The target is a DUF1830 domain-containing protein from Pleurocapsales.

Target sequence: MPLNEQVVIDQTVNNMLCYYVNSTSKTQLIQVTDDLKVYWKKIVFPQQRILFEAVPEFKLEIQNNQPENIRVTKTILCQKLKVN

Starting minibinder sequence: SLSEEQLEEIIFSIRLMEALNPDEITEEDLERLEEYIRAYAKFMSKEDKRKIRRELEKVLKKLMKEGIISPSMKREFLELLDQ

Structure prediction before any mutation:
Amino acid sequence: MPLNEQVVIDQTVNNMLCYYVNSTSKTQLIQVTDDLKVYWKKIVFPQQRILFEAVPEFKLEIQNNQPENIRVTKTILCQKLKVN
Amino acid sequence: SLSEEQLEEIIFSIRLMEALNPDEITEEDLERLEEYIRAYAKFMSKEDKRKIRRELEKVLKKLMKEGIISPSMKREFLELLDQ
């Protein structure tokens, strides 16, 4: 069972449910960050779907295999991943 | 045999699993890695299998040391390569 050890956030301040799909054929490492701290990391295999909670200002950073190293290839504002 | 890109992606997935902390790895992650390797097993050459086994043993040894998997689970995982 995952522990939610993140700071408790008042719902009027914007904790929200987010959804992400790795639609690629490549394995990804994703992380949710506010640029100061990585809140959590997850390996996401091709076509895998995940649900997670985040504040709209957090960023989902996607890391892929690149020549010579793993590196962030895409960053998505978590607000854009909100489940409606 | 695997294409160079396919081999690199499998090894990357294994190395990524090795780089995670134990509390960042779930049983689902291990099941998906197994499914991923199994999907390509029949296309692997002997050399492909040797390279993948070398990397996989590092991860599985670490996970066994951390108590995440048992020795029997490690053996079953490696048997994917012994077809």
């Amino acid at each position: 069972m995952p522990l939610n050890e993140q700071v408790v956030i008042d719902q009027t301040v914007n904790n929200m449910l987010c959804y992400y799909v790795n639609s690629t054929s490549k394995t990804q490492l994703i992380q949710v960050t506010d640029d100061l701290k990585v809140y959590w990391k997850k390996i996401v295999f091709p076509q895998q779907r995940i649900l997670f909670e985040a504040v709209p200002e957090f960023k989902l950073e996607i890391q892929n295999n690149q020549p010579e190293n793993i590196r962030v290839t895409k960053t998505i504002l978590c607000q854009k991943l909100k489940v409606n | 045999s695997l294409s160079e890109e396919q081999l690199e992606e499998i090894i990357f997935s294994i190395r990524l699993m090795e780089a995670l902390n134990p509390d960042e790895i779930t049983e689902e992650d291990l099941e998906r890695l197994e499914e991923y390797i199994r999907a390509y097993a029949k296309f692997m050459s002997k050399e492909d299998k040797r390279k993948i086994r070398r990397e996989l043993e590092k991860v599985l040894k670490k996970l066994m040391k951390e108590g995440i998997i048992s020795p029997s689970m490690k053996r079953e995982f490696l048997e994917l390569l012994d077809q």

All structures and effects on binding described here were computed, not measured.

The first round put glutamine in place of both Glu9 and Phe12 in the binder's first helix, and predicted affinity was essentially unchanged. Gln9 still leaned on target Lys26 and added hydrogen bonds to target Thr27 and Asn65. Phe12 had rested against target Thr27, Asn64, Asn65 and Ile70, whereas Gln12 only grazed the target. New polar bonds may have offset the lost ring. The starting sequence remained the working design.

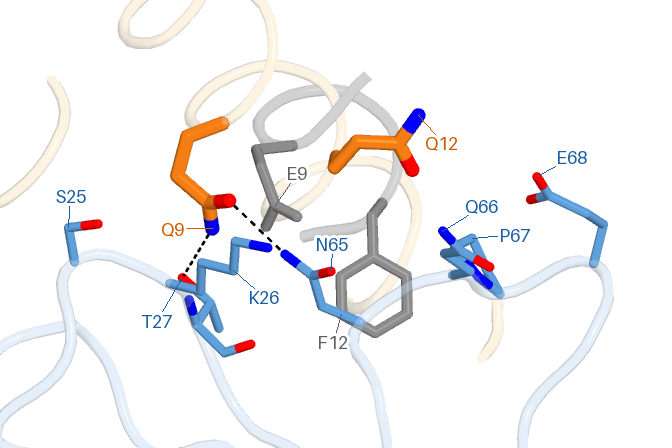
Glutamine at binder positions 9 and 12 near target Lys26, Thr27 and Asn65, with old side chains gray, new ones orange and target residues blue. Here and below, any dashes link polar atoms that lie close in one sampled model; the description keeps to bonds found in a majority of the models.

Phenylalanine in place of Met17, together with arginine in place of the binder's Lys65, was predicted to strengthen binding. Met17 had touched target Ile43; Phe17 kept that contact and also reached target Phe45. Neither residue at binder position 65 engaged the target steadily, so the ring's fit to this hydrophobic patch was the likelier cause, although it was not tested alone. Both mutations entered the working design.

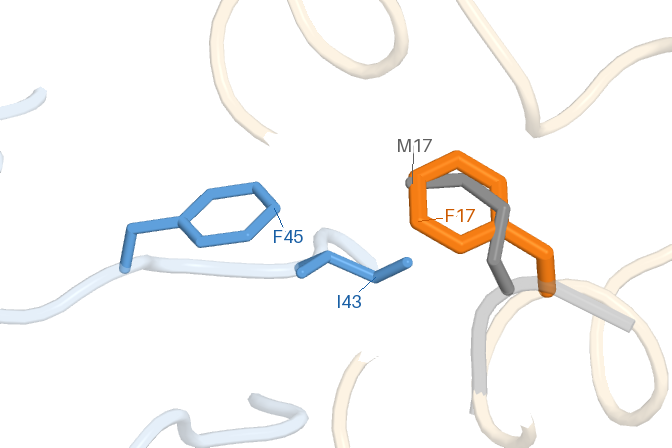
Phenylalanine in place of Met17, beside target Ile43 and Phe45.

With glycine in place of Ala19 and alanine in place of Glu24, predicted affinity fell. Ala19 had brushed target Lys41 and the loop residue Glu24 had lain against it, but neither replacement held a steady contact. Losing that packing may have mattered, as may glycine's tendency to loosen a helix. The pair was discarded.

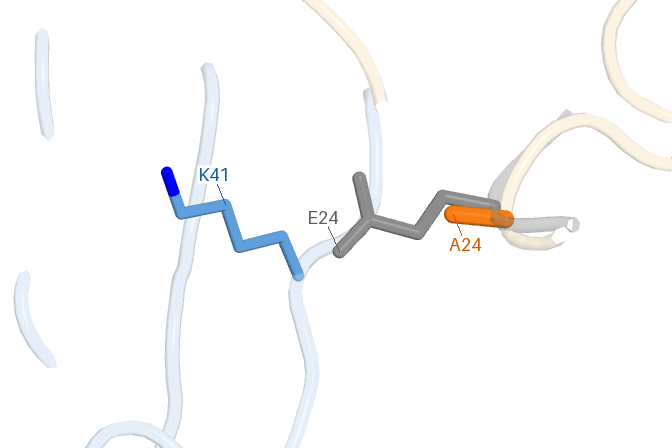
Alanine in place of Glu24, near target Lys41.

Round four introduced aspartate in place of Glu9 and tyrosine in place of Phe12, and predicted binding was stronger. Glu9 had simply rested on target Lys26. The shorter Asp9 also lay against target Thr27 and hydrogen-bonded to both its backbone and its side chain, suggesting a good match in reach. Tyr12 kept a ring on target Asn64 and Asn65 and touched target Thr27 instead of Ile70, while binder Ser13 lost its hydrogen bond to that threonine. The mutations shared the credit, and both joined the working design.

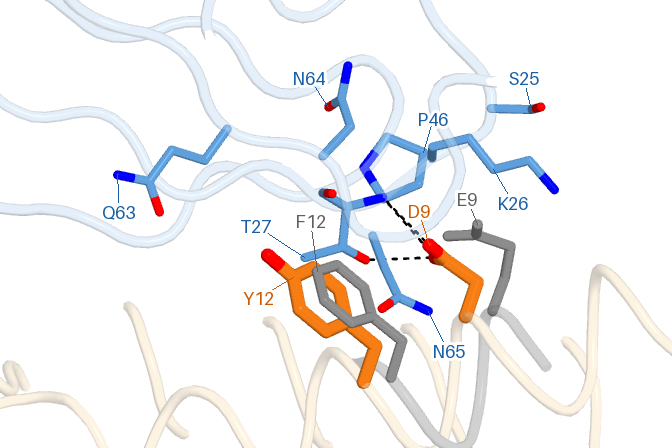
Aspartate in place of Glu9 and tyrosine in place of Phe12, with target Lys26, Thr27, Asn64 and Asn65.

In the second helix, glutamate in place of Arg32 and leucine in place of Tyr36 were predicted to weaken binding greatly. Glu32 kept the arginine's neighbors, target Phe45 and Gln48, but reversed its charge. Leu36 still met target Phe45 but lost the tyrosine's contact with target Pro46. Aromatic rings often stack well on proline, so losing one could have been costly, as could the new charge. Neither mutation was kept.

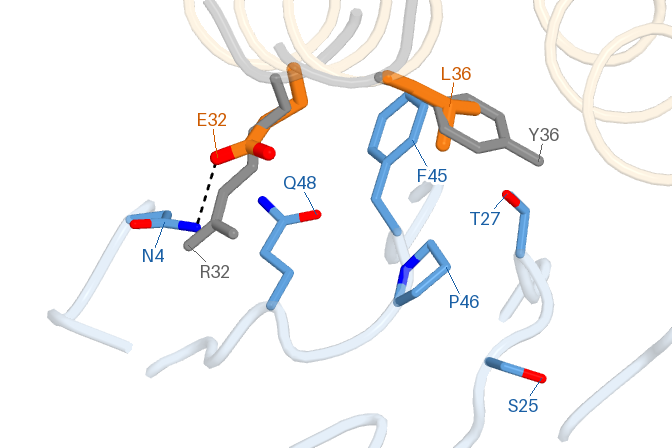
Glutamate in place of Arg32 and leucine in place of Tyr36, by target Phe45, Pro46 and Gln48.

Tryptophan in place of Glu24, with arginine in place of Lys49, left predicted affinity about level. Glu24 by now made only glancing contact with target Lys41, while Trp24 settled against target Trp40 and Lys41. Binder position 49 had no steady partner before or after. Extra packing from this loop apparently brought little, and the working design stood.

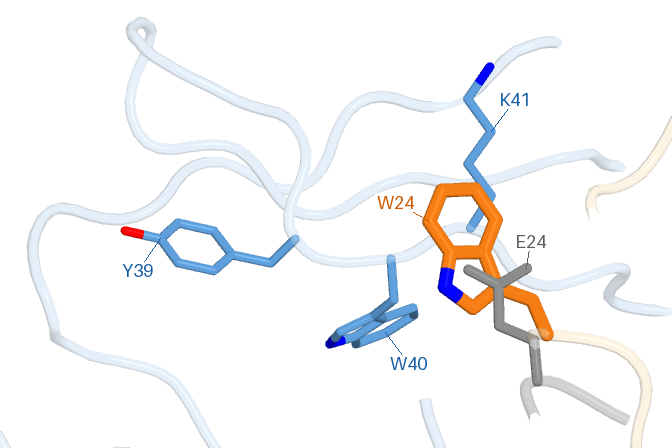
Tryptophan in place of Glu24, near target Trp40 and Lys41.

Round seven tried tryptophan in place of Glu5 and tyrosine in place of Arg32, with no appreciable change in predicted binding. Trp5 traded a salt bridge to target Lys26 for packing against target Ser25 and Lys26. Tyr32 covered target Phe45 and Gln48 as the arginine had, and binder Glu28 gained a salt bridge to target Lys42. A positive charge at position 32 therefore seemed dispensable. The variant was not adopted.

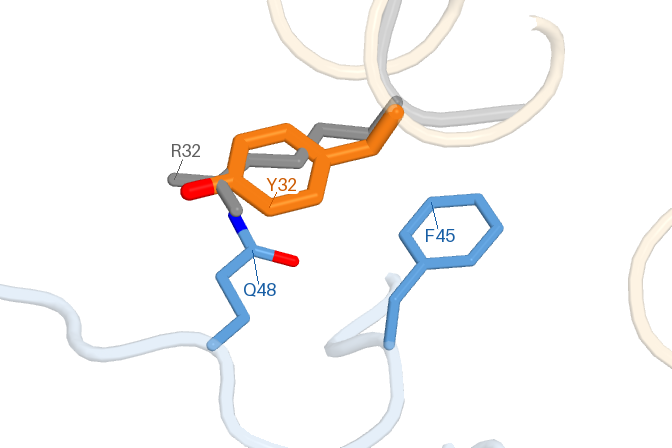
Tyrosine in place of Arg32, beside target Phe45 and Gln48.

Predicted binding was weaker with isoleucine in place of Ala19 and tyrosine in place of Leu20. Ile19 lost even the alanine's faint contact with target Lys41. Leu20 had nestled against target Lys41 and Ile43, but Tyr20 lay on target Leu29 instead. The larger ring may not have fitted the leucine's niche, though the mutations were not separated. Both were dropped.

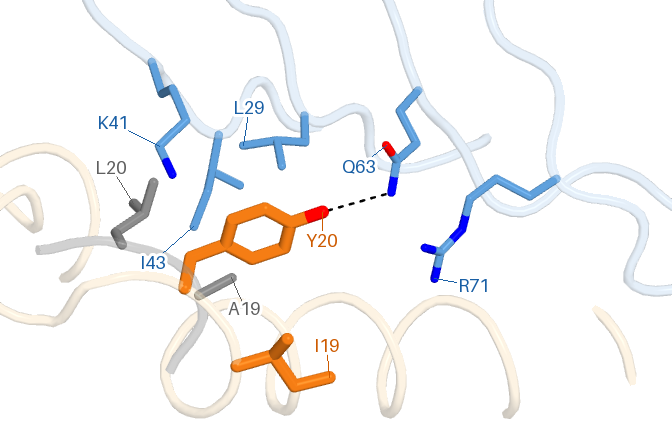
Isoleucine in place of Ala19 and tyrosine in place of Leu20, with target Leu29, Lys41 and Ile43.

Glycine in place of Glu8 and lysine in place of Phe17 made predicted affinity fall sharply. The variant could not be placed on the target with confidence, so its contacts were unknown. Glu8 had only skimmed target Asn65, whereas Phe17 had covered target Ile43 and Phe45. A charge on that hydrophobic patch was a plausible cause, and glycine may also have destabilized the helix. The working design was retained.

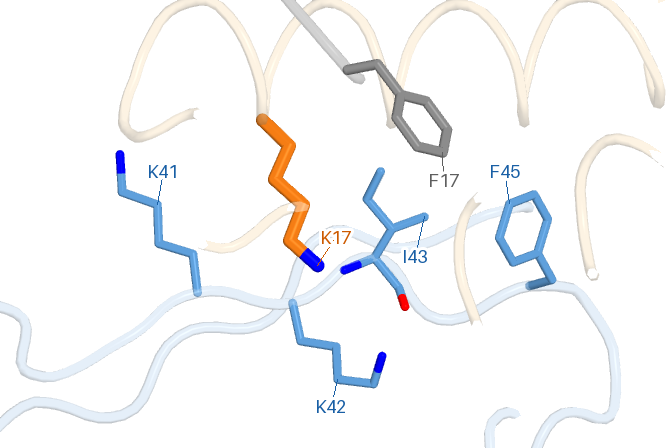
Lysine in place of Phe17 near target Ile43 and Phe45, with the variant laid onto the earlier design's pose.

Round ten placed methionine at Asp29 and histidine at Arg32 of the binder, and predicted affinity held roughly steady. Met29 packed against target Lys42 where the aspartate had formed a salt bridge, and binder Glu28 took up the pairing, perhaps compensating. His32 kept target Phe45 and Gln48 as partners, another sign that this position accepted a ring. Neither mutation was carried forward.

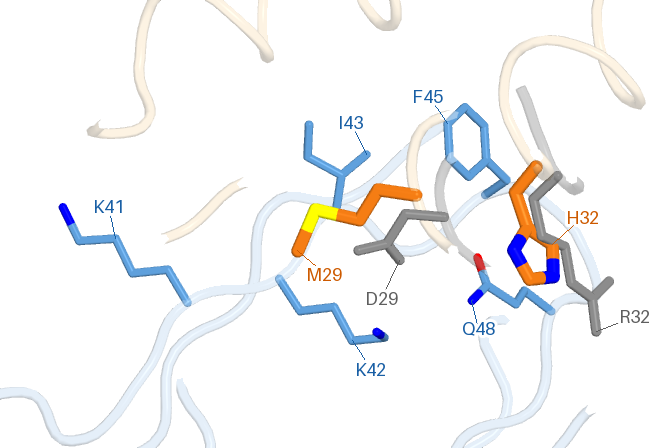
Methionine in place of Asp29 and histidine in place of Arg32, by target Lys42, Phe45 and Gln48.

Glutamine in place of Glu5, combined with tryptophan in place of Tyr12, was predicted to weaken binding. Gln5 lost the salt bridge to target Lys26 and found no steady substitute. Trp12 kept the tyrosine's partners, added target Lys26 and Gln66, and hydrogen-bonded to the backbone of target Thr27. Binder Asp9, however, lost its hydrogen bonds to that threonine. The ring's wider reach may not have repaid these losses, and the pair was set aside.

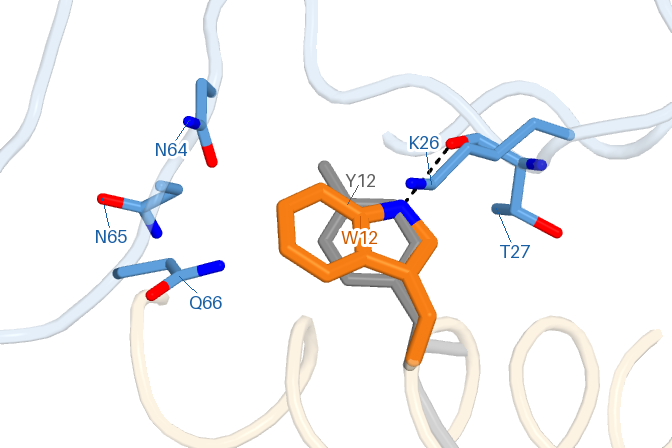
Tryptophan in place of Tyr12 near target Lys26, Thr27, Asn64 and Asn65, with the old binder laid onto the new pose.

Predicted affinity fell when round twelve put glutamine in place of Glu24 and phenylalanine in place of Leu33. Gln24, like the glutamate, stayed at the fringe of the target, and Phe33 met target Phe45 just as the leucine had. The contacts did not explain the decline. The working design stayed as it was.

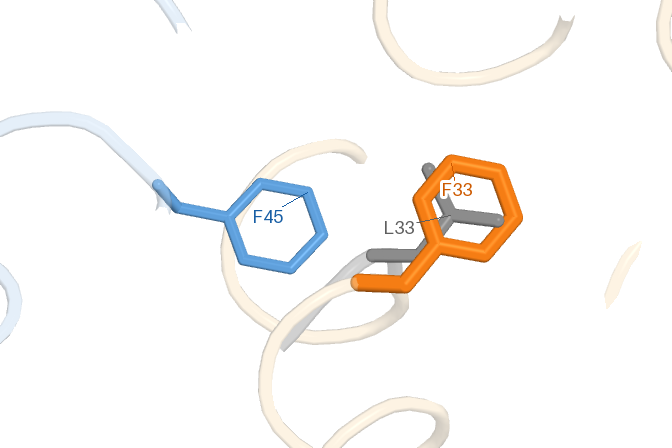
Phenylalanine in place of Leu33, beside target Phe45.

Lysine in place of Arg32 and proline in place of Leu33 gave much weaker predicted binding. Both still touched target Phe45, and Lys32 kept target Gln48, but binder Phe17 lost its hold on target Phe45. Proline cannot donate a backbone hydrogen bond, so it probably distorted the second helix and unsettled the packing nearby. The variant was rejected.

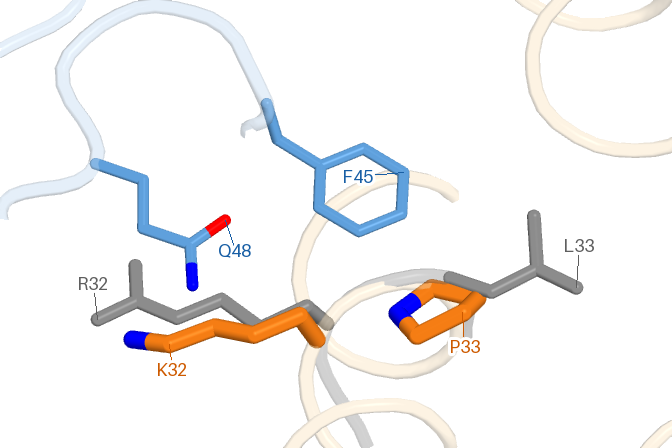
Lysine in place of Arg32 and proline in place of Leu33, by target Phe45 and Gln48.

Round fourteen paired proline in place of Leu33 with histidine in place of Tyr36, and predicted affinity dropped steeply. Pro33 and His36 both touched target Phe45, but the smaller ring missed target Pro46, and binder Phe17 again parted from target Phe45. The repeated pattern pointed to the proline, without clearing the histidine. Neither was kept.

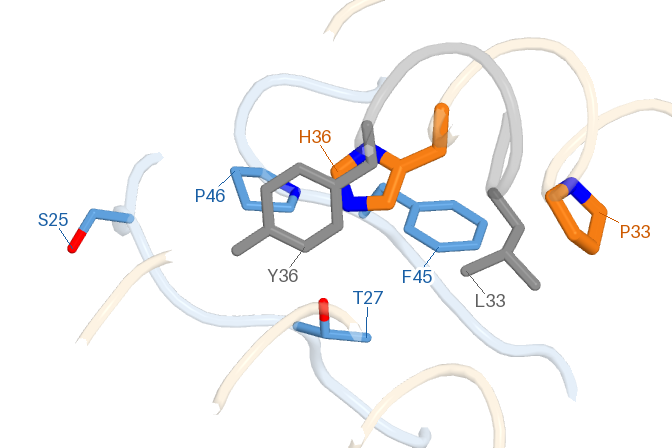
Proline in place of Leu33 and histidine in place of Tyr36, near target Phe45 and Pro46.

With tryptophan in place of Tyr12 and aspartate in place of Glu28, predicted binding was about the same. Trp12 kept target Thr27, Asn64 and Asn65 as neighbors and again bonded to the threonine's backbone, this time without costing binder Asp9 its hydrogen bonds. Asp28, like Glu28, only brushed target Lys42 and Gln48. Tryptophan thus seemed tolerable, suggesting that round eleven's decline involved Gln5 or the particular combination. The working design did not change.

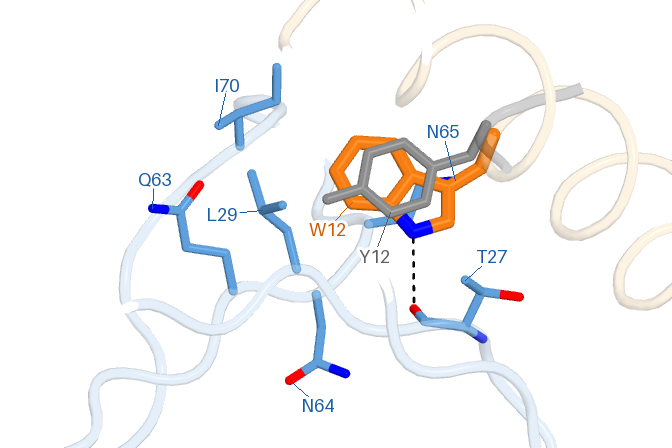
Tryptophan in place of Tyr12, with target Thr27, Asn64 and Asn65.

Tryptophan in place of Asp9 and methionine in place of Leu20 were predicted to weaken binding severely. Trp9 lay on target Ser25 and Lys26, without the aspartate's hydrogen bonds to target Thr27, and binder Tyr12 also left that threonine. Met20 kept target Ile43 but exchanged target Lys41 for Leu29. Bulk at position 9 probably disrupted a close polar fit, though the methionine may have contributed. Both were discarded.

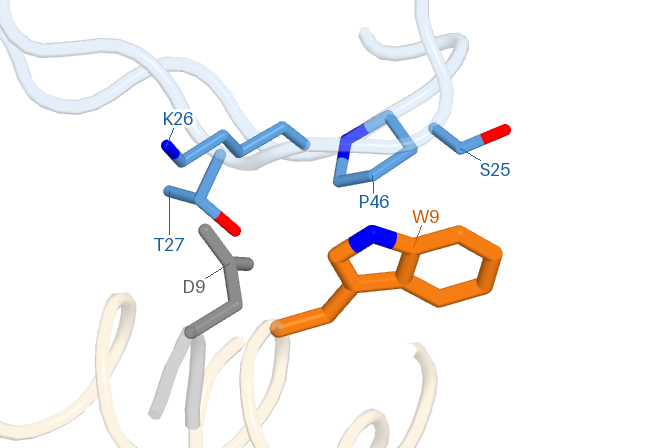
Tryptophan in place of Asp9, near target Ser25, Lys26 and Thr27.

Round seventeen restored glutamate in place of Asp9 and put threonine in place of Leu33, and predicted binding was weaker. Glu9 formed a salt bridge with target Lys26 but gave up the bonds to target Thr27. The small, polar Thr33 scarcely reached target Phe45, while binder Phe17 and Tyr36 lost target Phe45 and Pro46, respectively. Either mutation could have been responsible, and neither was adopted.

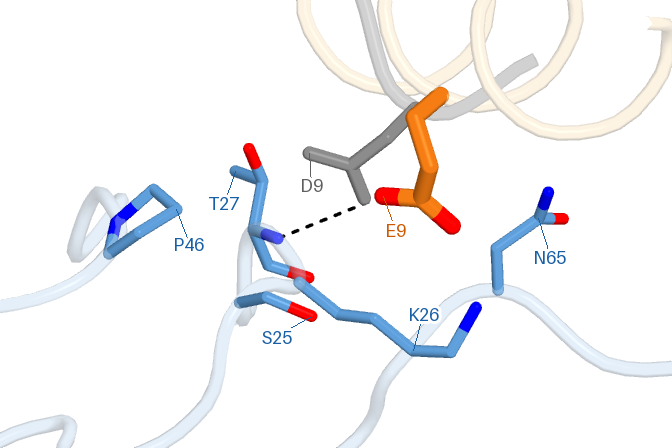
Glutamate in place of Asp9, near target Lys26 and Thr27.

The best design overall was the working design from round four, carrying Asp9, Tyr12, Phe17 and Arg65. Its predicted binding was far stronger than that of the starting design, and its interface was modelled with confidence.

Final sequence: SLSEEQLEDIIYSIRLFEALNPDEITEEDLERLEEYIRAYAKFMSKEDKRKIRRELEKVLKKLMREGIISPSMKREFLELLDQ

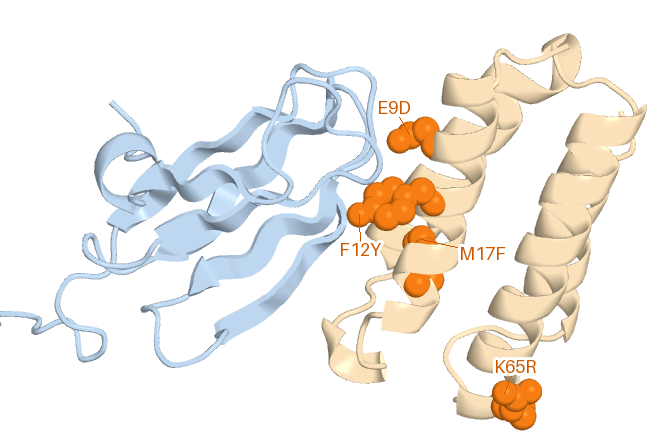
The final complex, with the target pale blue, the binder pale orange and side chains that differ from the start as orange spheres.

The predictions favored a binder that combined a polar fit at target Thr27 with hydrophobic cover of target Ile43 and Phase-neighboring Phe45. On the polar side, they favored a short hydrogen-bond acceptor, aspartate, at binder position 9, and tyrosine at 12 against target Asn64 and Asn65, with tryptophan a possible substitute. On the hydrophobic side, they favored binder Phe17 spanning target Ile43 and Phe45, leucines at 16 and 20 on target Ile43, leucine at 33 on target Phe45, and Tyr36 reaching target Pro46. Binder position 32 accepted arginine, tyrosine or histidine, and the salt bridges from binder Glu5 and Asp29 appeared replaceable by packing.

Because mutations came in pairs, the cautions were inferences. The predictions argued most against proline in the second helix, a charge at binder position 17, bulk at 9 and a smaller side chain at 36, and also against glutamate at 32, glycine in the first helix and replacing Leu20 or Leu33.